The starting design is an 80-residue helical minibinder against YigI, a medium/long-chain acyl-CoA thioesterase from Methylobacterium.

Target sequence: MTASFDPAEAGWQTVALSEFMDLIGPVWQRHTDESTHYGLLVAEKHRNRNGVAHGGVMATLLDMALGRTSSEAQGGRKQATINLDVQFLAPVQVGEFLVAECRVVRATRSIMFMHGTLRVGERVCAVAQGTWKILGA

Starting binder: SEYEEEVLSKNPEAKEAVDLILKGVKEGKSDKDILKAAKEFFKDSDPIKINKVKKAFAMMKADGDFDAEDIIAVIILSFR

Structure prediction before any mutation:
């Protein structure tokens, strides 16, 4: 049995989100100079029938990470997803630590165009683009 | 921008919609009236082609906090 990755030892902290995200979770976060990264240690509960991380789990992590990044860029204001387009590029195995990195591509007063990636180390496993509405300004 | 102009040059429907919006802005129409005109413009368009635009317009109307630039951005990004 190989040693498992421990996000806490690598400087990550769990983040409290929602009951739905807790079913997927625990979700980890790590702040950088540019943005907050989000992480998920893929476990048995995340498997699809092919034995790899379910695409729905990957899409859920991206939607949460992109939405929170858009909110953070707008002073913590609430947001709602307009669309999320995901391209799945590589499978993710149980035991791998999946990291979401997100950025703002373009913003108007209340529309955020966002880009995100999911990686395991240097391997890009998914890319996503989408738009979010910033609510109630 | 060069990106926005490229998208519009390749998408005549989007170009026409953006021109309609810019005309409304120039004429001093309210953001609400501009959104209404944009929704009417796309009324008979292919629903698969414009589904993202329609969802964004509905969210703008429900929230009430938007401007013409938001409307234009959604159109351009949806037609890319």
């Amino acid at each position: 049995m190989t040693a498992s990755f421990d996000p806490a030892e690598a400087g990550w902290q769990t983040v409290a989100l929602s009951e739905f995200m807790d079913l997927i979770g625990p979700v980890w976060q790590r702040h950088t100079d540019e943005s907050t990264h989000y992480g998920l240690l893929v476990a048995e509960k995340h498997r699809n029938r092919n034995g790899v991380a379910h695409g729905g789990v990957m899409a859920t992590l991206l939607d949460m990470a992109l939405g929170r990044t858009s909110s953070e860029a707008q002073g913590g204001r609430k947001q709602a997803t307009i669309n999320l387009d995901v391209q799945f590029l590589a499978p993710v195995q149980v035991g791998e630590f999946l990291v979401a990195e997100c950025r703002v591509v373009r913003a108007t007063r209340s529309i955020m165009f966002m880009h995100g990636t999911l990686r395991v180390g240097e391997r890009v496993c998914a890319v996503a683009q989408g738009t979010w509405k910033i609510l109630g300004a | 921008s060069e990106y926005e102009e490229e998208v519009l040059s390749k998408n005549p429907e989007a170009k026409e919609a953006v021109d309609l919006i810019l005309k409304g802005v120039k004429e001093g129409k309210s953001d609400k009236d501009i959104l209404k005109a944009a929704k009417e413009f796309f009324k008979d368009s292919d629903p698969i082609k414009i589904n993202k635009v329609k969802k964004a317009f509905a969210m703008m109307k429900a929230d009430g906090d938007f401007d013409a630039e938001d409307i234009i951005a959604v159109i351009i990004l949806s037609f890319r």

The binder's fourth and fifth helices lie against target strands carrying Ile82, Ile111 and Phe113, while the loop between these helices meets the target's Arg109 and Lys133. All structures here are computed, so every effect on binding is a prediction rather than a measurement.

Each round modifies the current lead, initially this design, and is compared with it. Substitutions carry forward only when they produce a new lead.

## Round 1: Asp63

Binder aspartate 63 goes to tryptophan. The aspartate forms a salt bridge with target Lys133, touches Leu135 and hydrogen-bonds to the Gly136 backbone. The substitution is predicted to be strongly deleterious. No reliable binding pose emerges, plausibly because a bulky, neutral ring cannot replace those polar interactions.

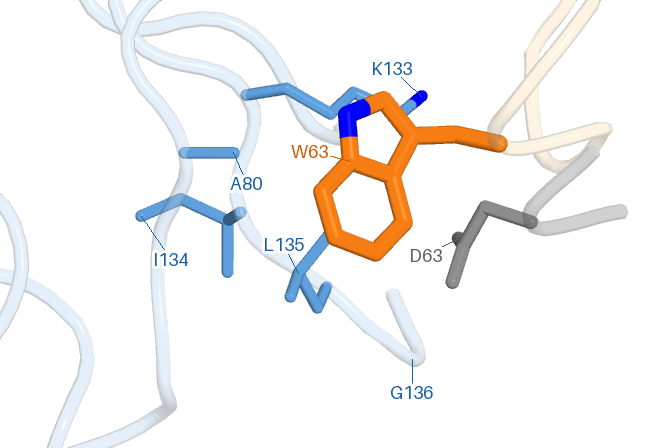
Aspartate 63 (gray) to tryptophan (orange), with target residues including Lys133, Leu135 and Gly136 in blue. The close-ups each come from a single predicted structure, whose polar contacts are dashed; the text counts only contacts that most of the models share.

## Round 2: Asp67

In the binder's loop, aspartate 67 to methionine replaces a salt-bridge partner of target Arg109. Predicted affinity is far lower. The binder's placement becomes uncertain, suggesting that this charge pair helps anchor the loop.

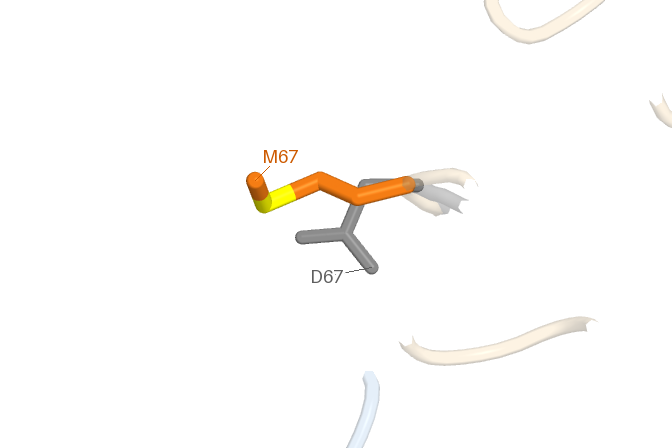
Aspartate 67 to methionine, with the old binder overlaid on the new pose and no target residue near enough to draw.

## Round 3: Asp63

Changing aspartate 63 to valine puts a compact hydrophobe where the binder meets target Lys133, Leu135 and Gly136. The modelled interaction gets much weaker, with no dependable pose. Since valine fares like tryptophan, losing the carboxylate probably matters more than adding bulk.

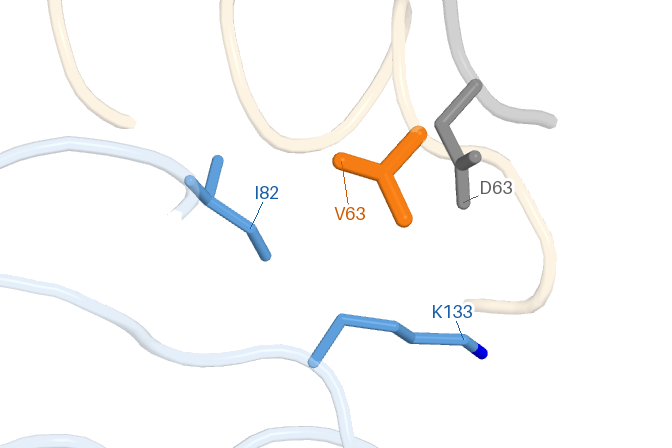
Aspartate 63 to valine near target Ile82 and Lys133, with the old binder overlaid on the new pose.

## Round 4: Asp70 and Leu77

Aspartate 70 to arginine comes with leucine 77 to threonine. The aspartate hydrogen-bonds to the target's Thr108 to Ser110 loop, and the leucine rests against target Phe113. Together they are predicted to impair binding severely. Docking is unresolved; arginine could be repelled by target Arg109, but either substitution may contribute.

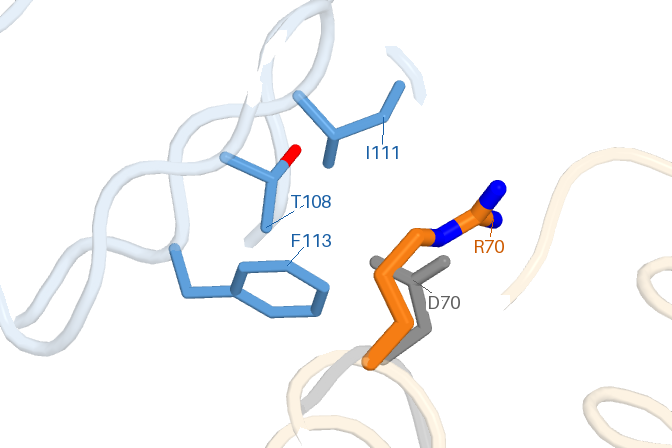
Aspartate 70 to arginine near target Thr108, Ile111 and Phe113, with the old binder overlaid on the new pose.

## Round 5: Asp70

Aspartate 70 to glutamate lengthens a binder side chain that hydrogen-bonds to target Thr108, Ser110 and the neighboring backbone. Predicted affinity is much lower, and no clear pose remains. With charge unchanged, the likely problem is that the extra methylene spoils the hydrogen-bond geometry.

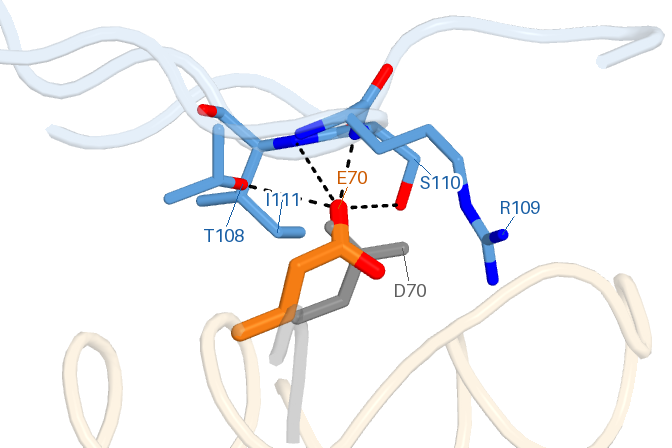
Aspartate 70 to glutamate beside target Thr108 through Ile111.

## Round 6: Lys55 and Asp67

This round pairs lysine 55 to valine with aspartate 67 to leucine, at binder positions contacting target Ile82 and Arg109, respectively. The variant is far inferior by the score and cannot be placed reliably. Losing the salt bridge could suffice, as round 2 suggests, though valine's share is unknown.

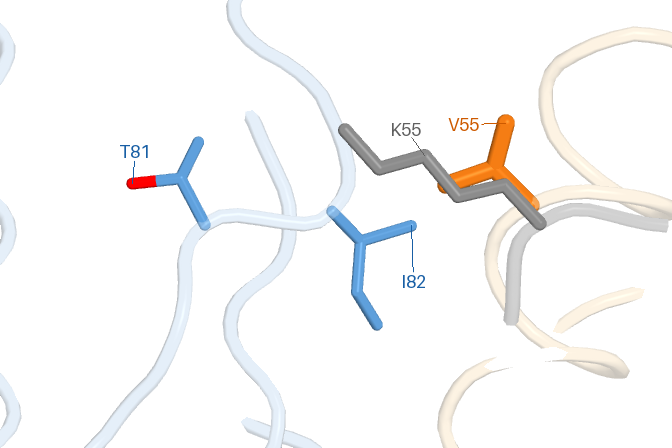
Lysine 55 to valine beside target Thr81 and Ile82.

## Round 7: Leu77

Leucine 77 to glutamate puts an acid where the binder leans on target Phe113. This is predicted to be beneficial, and the variant becomes the current lead. Glutamate keeps the Phe113 contact. Its charge probably suits nearby target Arg106, although a salt bridge between them appears only in later models.

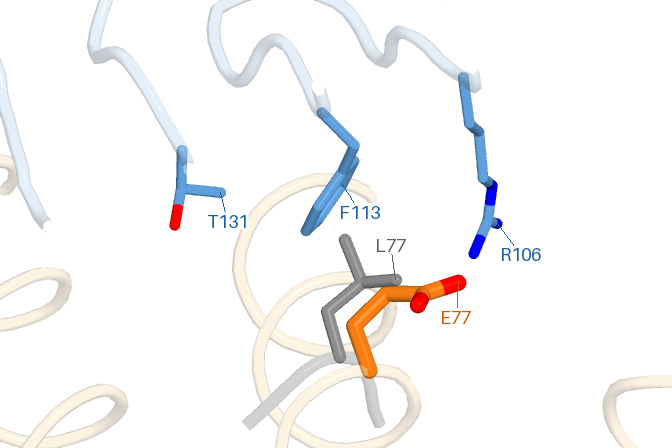
Leucine 77 to glutamate among target Arg106, Phe113 and Thr131.

## Round 8: Asp63 and Asp65

Aspartate 63 to glutamate accompanies aspartate 65 to leucine. In the current lead, the first pairs with target Lys133 and the second with target Arg77 and Arg109. The modelled interaction gets far weaker, leaving no trustworthy pose. Disrupted charge pairing at either position could be responsible.

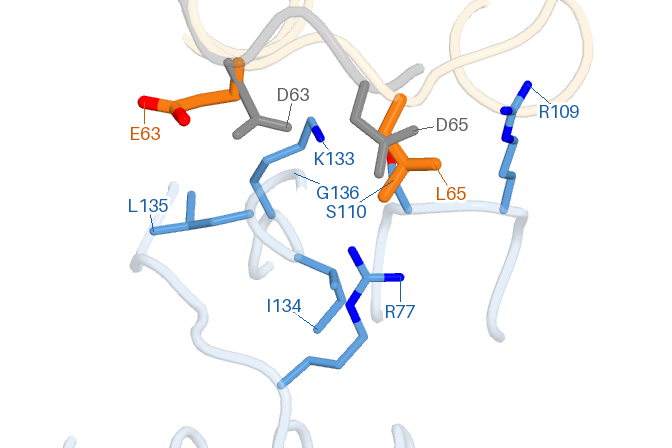
Aspartate 63 to glutamate and aspartate 65 to leucine near target Arg77, Arg109 and Lys133.

## Round 9: Glu4 and Ile48

Glutamate 4 to aspartate shortens a salt-bridge partner of target Arg106, while isoleucine 48 to alanine trims a binder residue with no consistent target contact. Predicted affinity is higher, so both carry forward. Neither new residue steadily touches the target in this model, and the contacts leave the gain unexplained.

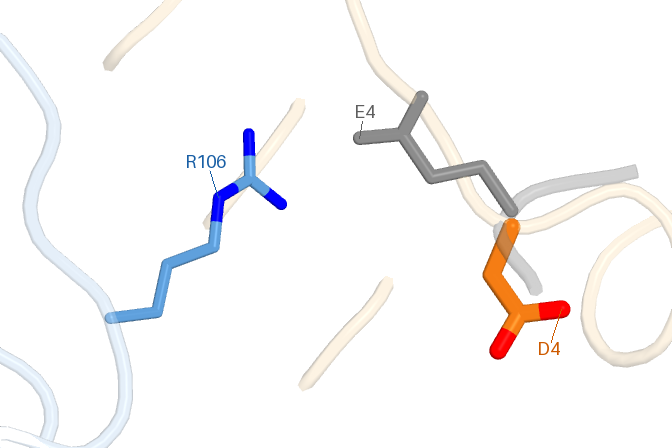
Glutamate 4 to aspartate near target Arg106.

## Round 10: Asp70

Aspartate 70 to tyrosine introduces an aromatic ring where the binder hydrogen-bonds to target Thr108 and Ser110. It is predicted to impair binding greatly. The pose is again uncertain, probably because tyrosine cannot fit this loop as a short carboxylate does.

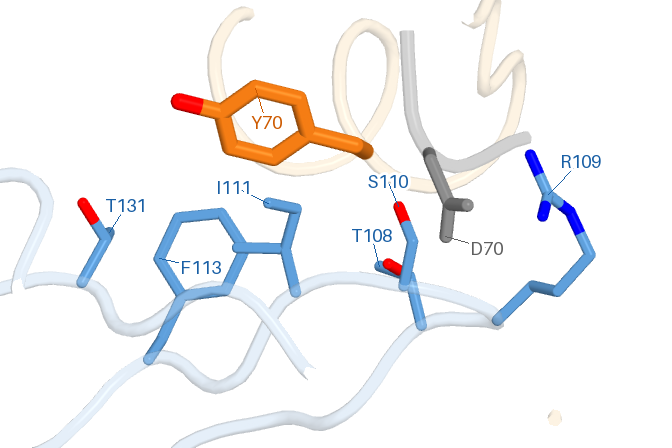
Aspartate 70 to tyrosine near target Thr108, Ser110 and Phe113.

## Round 11: Lys55

Lysine 55 to alanine shortens a binder side chain that now only grazes target Ile82. The modelled interaction gets much stronger, making this the current lead. Alanine's contact is just as marginal. The benefit may come from stabilizing the fourth helix, or from removing positive charge near a basic target surface.

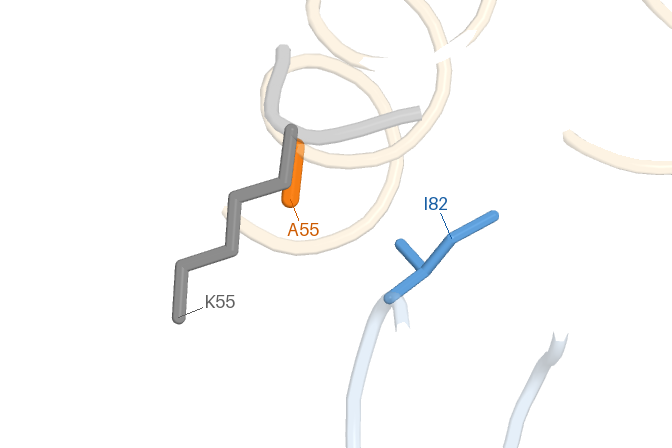
Lysine 55 to alanine beside target Ile82.

## Round 12: Val74

Binder valine 74, which sits against target Ile111, goes to phenylalanine. The substitution is predicted to be highly deleterious. The ring instead reaches target Ile82, Phe113 and Thr131, while binder Glu69 loses its packing against target Thr108, and Asp70 its packing against Ser110. The current lead's salt bridge from Asp4 to target Arg106 also disappears. The added bulk seems to shift the binder.

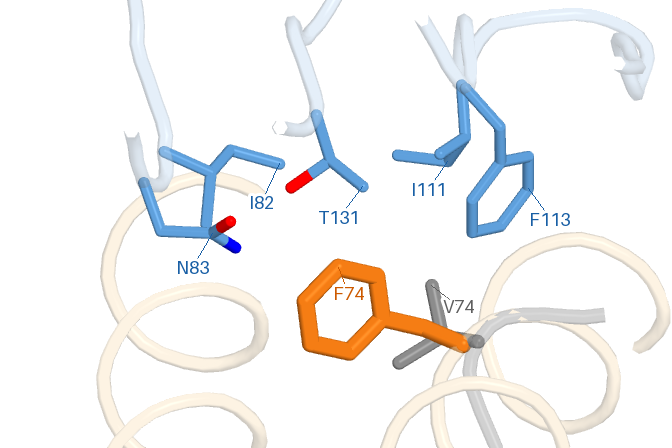
Valine 74 to phenylalanine among target Ile82, Ile111, Phe113 and Thr131.

## Round 13: Asp4 and Ala73

Aspartate 4 to glycine joins alanine 73 to isoleucine. The aspartate pairs with target Arg106, and the alanine touches target Phe113. By the score, the result is far inferior. Glycine makes no lasting contact, and isoleucine meets target Arg106 and Thr108. Binder Asp70 gains a salt bridge to target Arg109, but the fourth helix loses contacts with target Ala80, Ile82 and Leu135. This suggests a shifted interface, attributable to neither substitution alone.

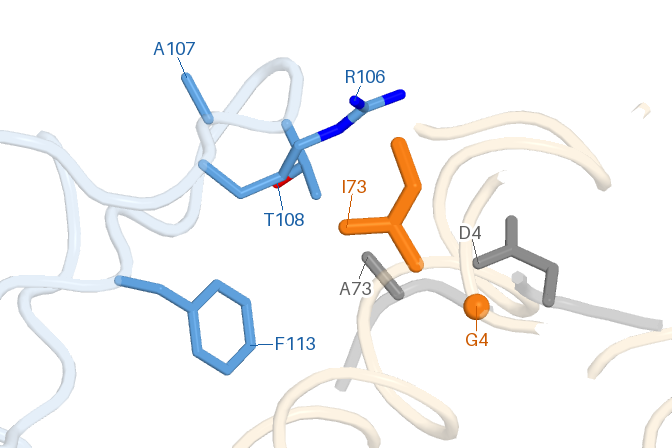
Alanine 73 to isoleucine and aspartate 4 to glycine near target Arg106, Thr108 and Phe113.

## Round 14: Met60

Methionine 60 to leucine reshapes a binder contact with target Ile111. Predicted affinity is lower. Leucine keeps that contact and adds target Lys133, while binder Asp65 gains a backbone hydrogen bond to target Arg109. These additions do not explain the decline; perhaps flexible methionine simply fits better.

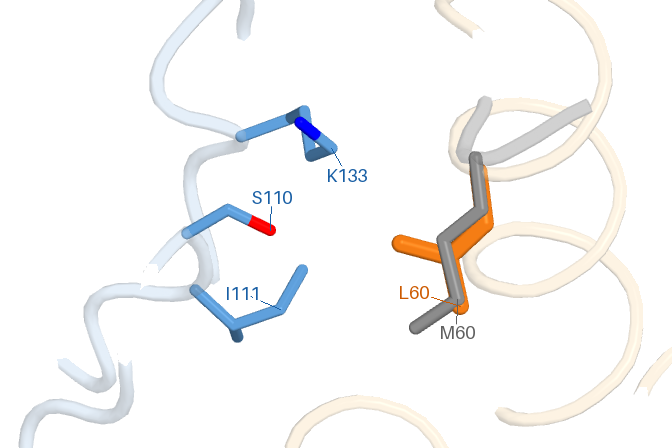
Methionine 60 to leucine near target Ser110, Ile111 and Lys133.

## Round 15: Ala55

Alanine 55 to valine enlarges a binder residue that just brushes target Ile82. The modelled interaction gets weaker. Valine makes fuller contact with Ile82, but beta-branched residues suit helices poorly, which may outweigh the extra packing.

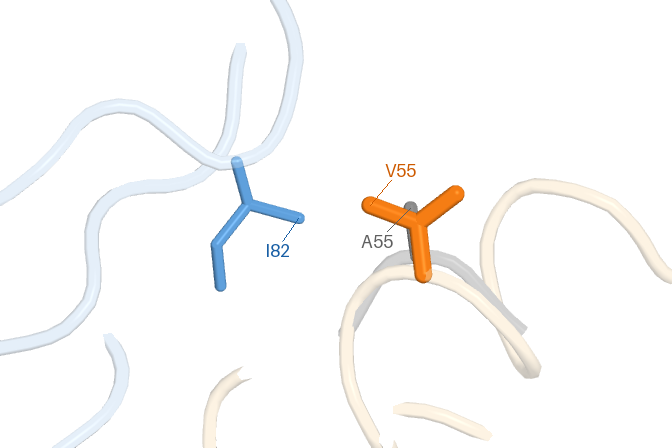
Alanine 55 to valine beside target Ile82.

## Round 16: Ala55

Alanine 55 to glycine removes the binder's methyl group near target Ile82. This is predicted to impair binding. Contact remains minimal, so glycine's flexibility is a likelier cause, consistent with this position favoring a good helix former.

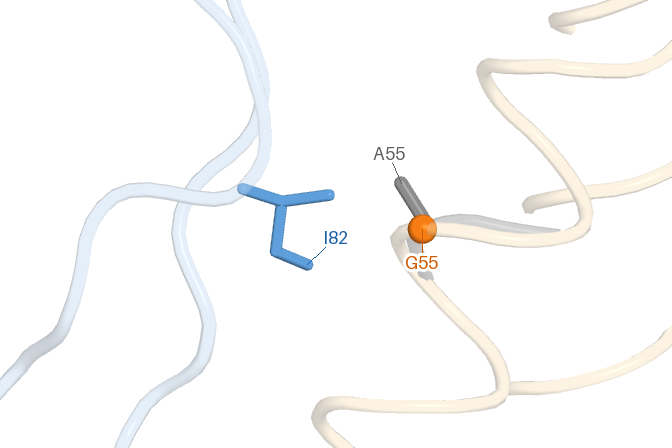
Alanine 55 to glycine beside target Ile82.

## Round 17: Asp63 and Asp70

Aspartate 63 to glutamate and aspartate 70 to asparagine alter the binder's links to target Lys133 and to Thr108 and Ser110, respectively. The pair is predicted to be severely deleterious, and no convincing complex emerges. Extra length at one position or lost charge at the other may be enough.

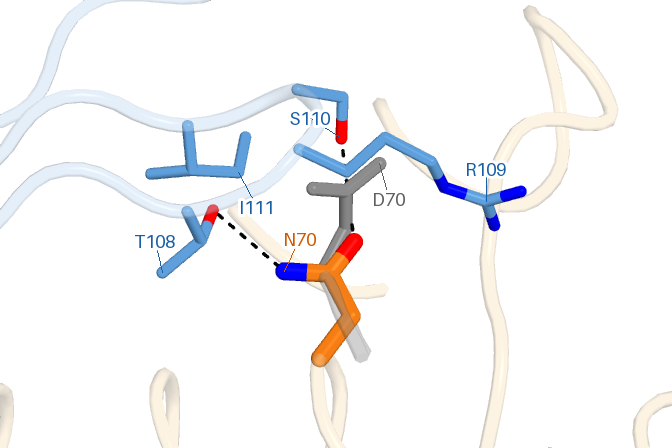
Aspartate 70 to asparagine beside target Thr108 through Ile111.

## Round 18: Asp63 and Glu77

Aspartate 63 to asparagine comes with glutamate 77 to threonine. These binder acids pair with target Lys133 and Arg106, respectively, and the glutamate also touches target Phe113. Predicted affinity is far lower. The binder has no well-defined placement, plausibly because neutral residues cannot sustain those salt bridges, though the effects are not separated.

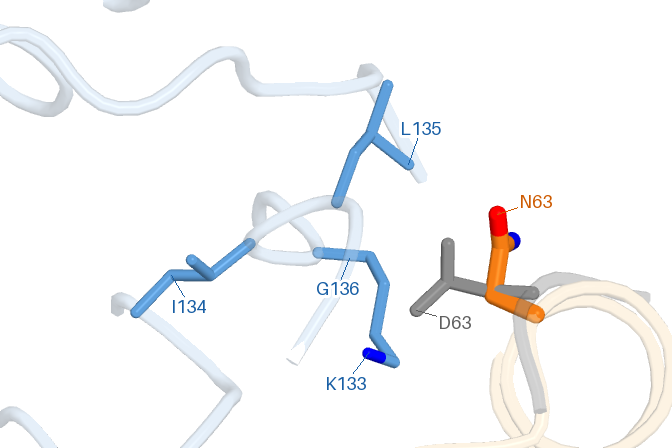
Aspartate 63 to asparagine beside target Lys133 through Gly136.

## Round 19: Asp4 and Lys39

Aspartate 4 to glutamate restores the original partner of target Arg106, while lysine 39 to methionine changes a third-helix binder residue without stable target contact. The variant is inferior by the score. Glutamate retains the salt bridge and methionine stays uninvolved, so the contacts offer no explanation.

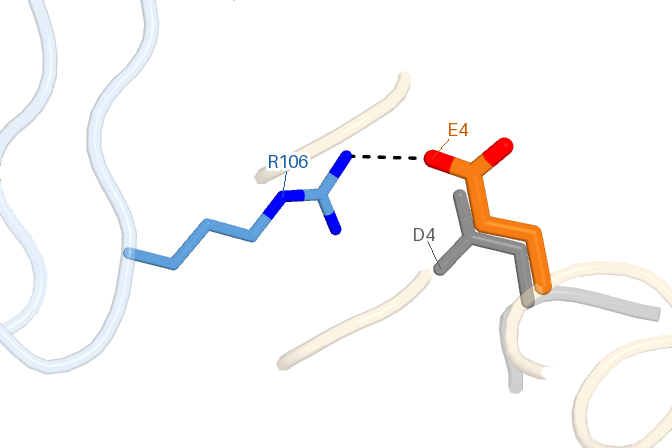
Aspartate 4 to glutamate near target Arg106.

## The resulting design and what the target wants

The best design is the round 11 lead, with far higher predicted affinity than the start. It carries glutamate 4 to aspartate, isoleucine 48 to alanine, lysine 55 to alanine and leucine 77 to glutamate.

Final binder: SEYDEEVLSKNPEAKEAVDLILKGVKEGKSDKDILKAAKEFFKDSDPAKINKVKAAFAMMKADGDFDAEDIIAVIIESFR

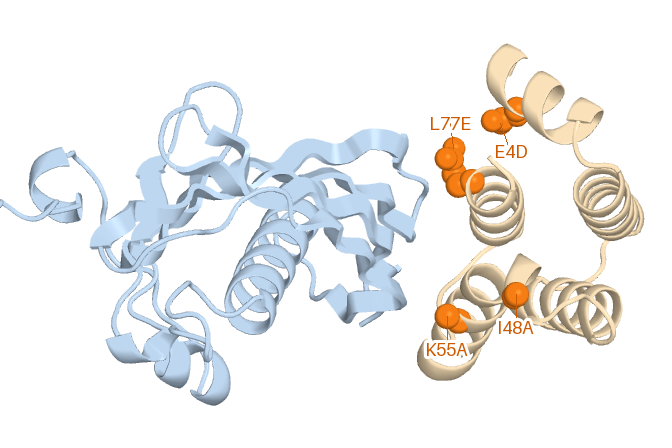
The final complex, with the target pale blue, the binder pale orange and side chains that differ from the start as orange spheres.

The predictions favor precisely placed acids around a compact hydrophobic patch. Binder Asp63 engages target Lys133 and Gly136, Asp67 pairs with target Arg109, and Asp70 hydrogen-bonds to target Thr108 and Ser110. Every tested replacement of these aspartates is predicted to be strongly deleterious, even glutamate at 70. Binder Asp65 adds salt bridges to target Arg77 and Arg109, while binder Glu77 and Asp4 share target Arg106. Binder Lys52 pairs with target Asp85, though its importance is untested.

In the hydrophobic patch, binder Ala56, Met59, Met60, Ala73 and Val74 cover target Ala80, Ile82, Ile111 and Phe113. The models prefer methionine to leucine at binder position 60, valine to phenylalanine at 74, and alanine to lysine, valine or glycine at 55. They argue against neutralizing or lengthening the anchoring aspartates, and against adding bulk merely to touch more of the target.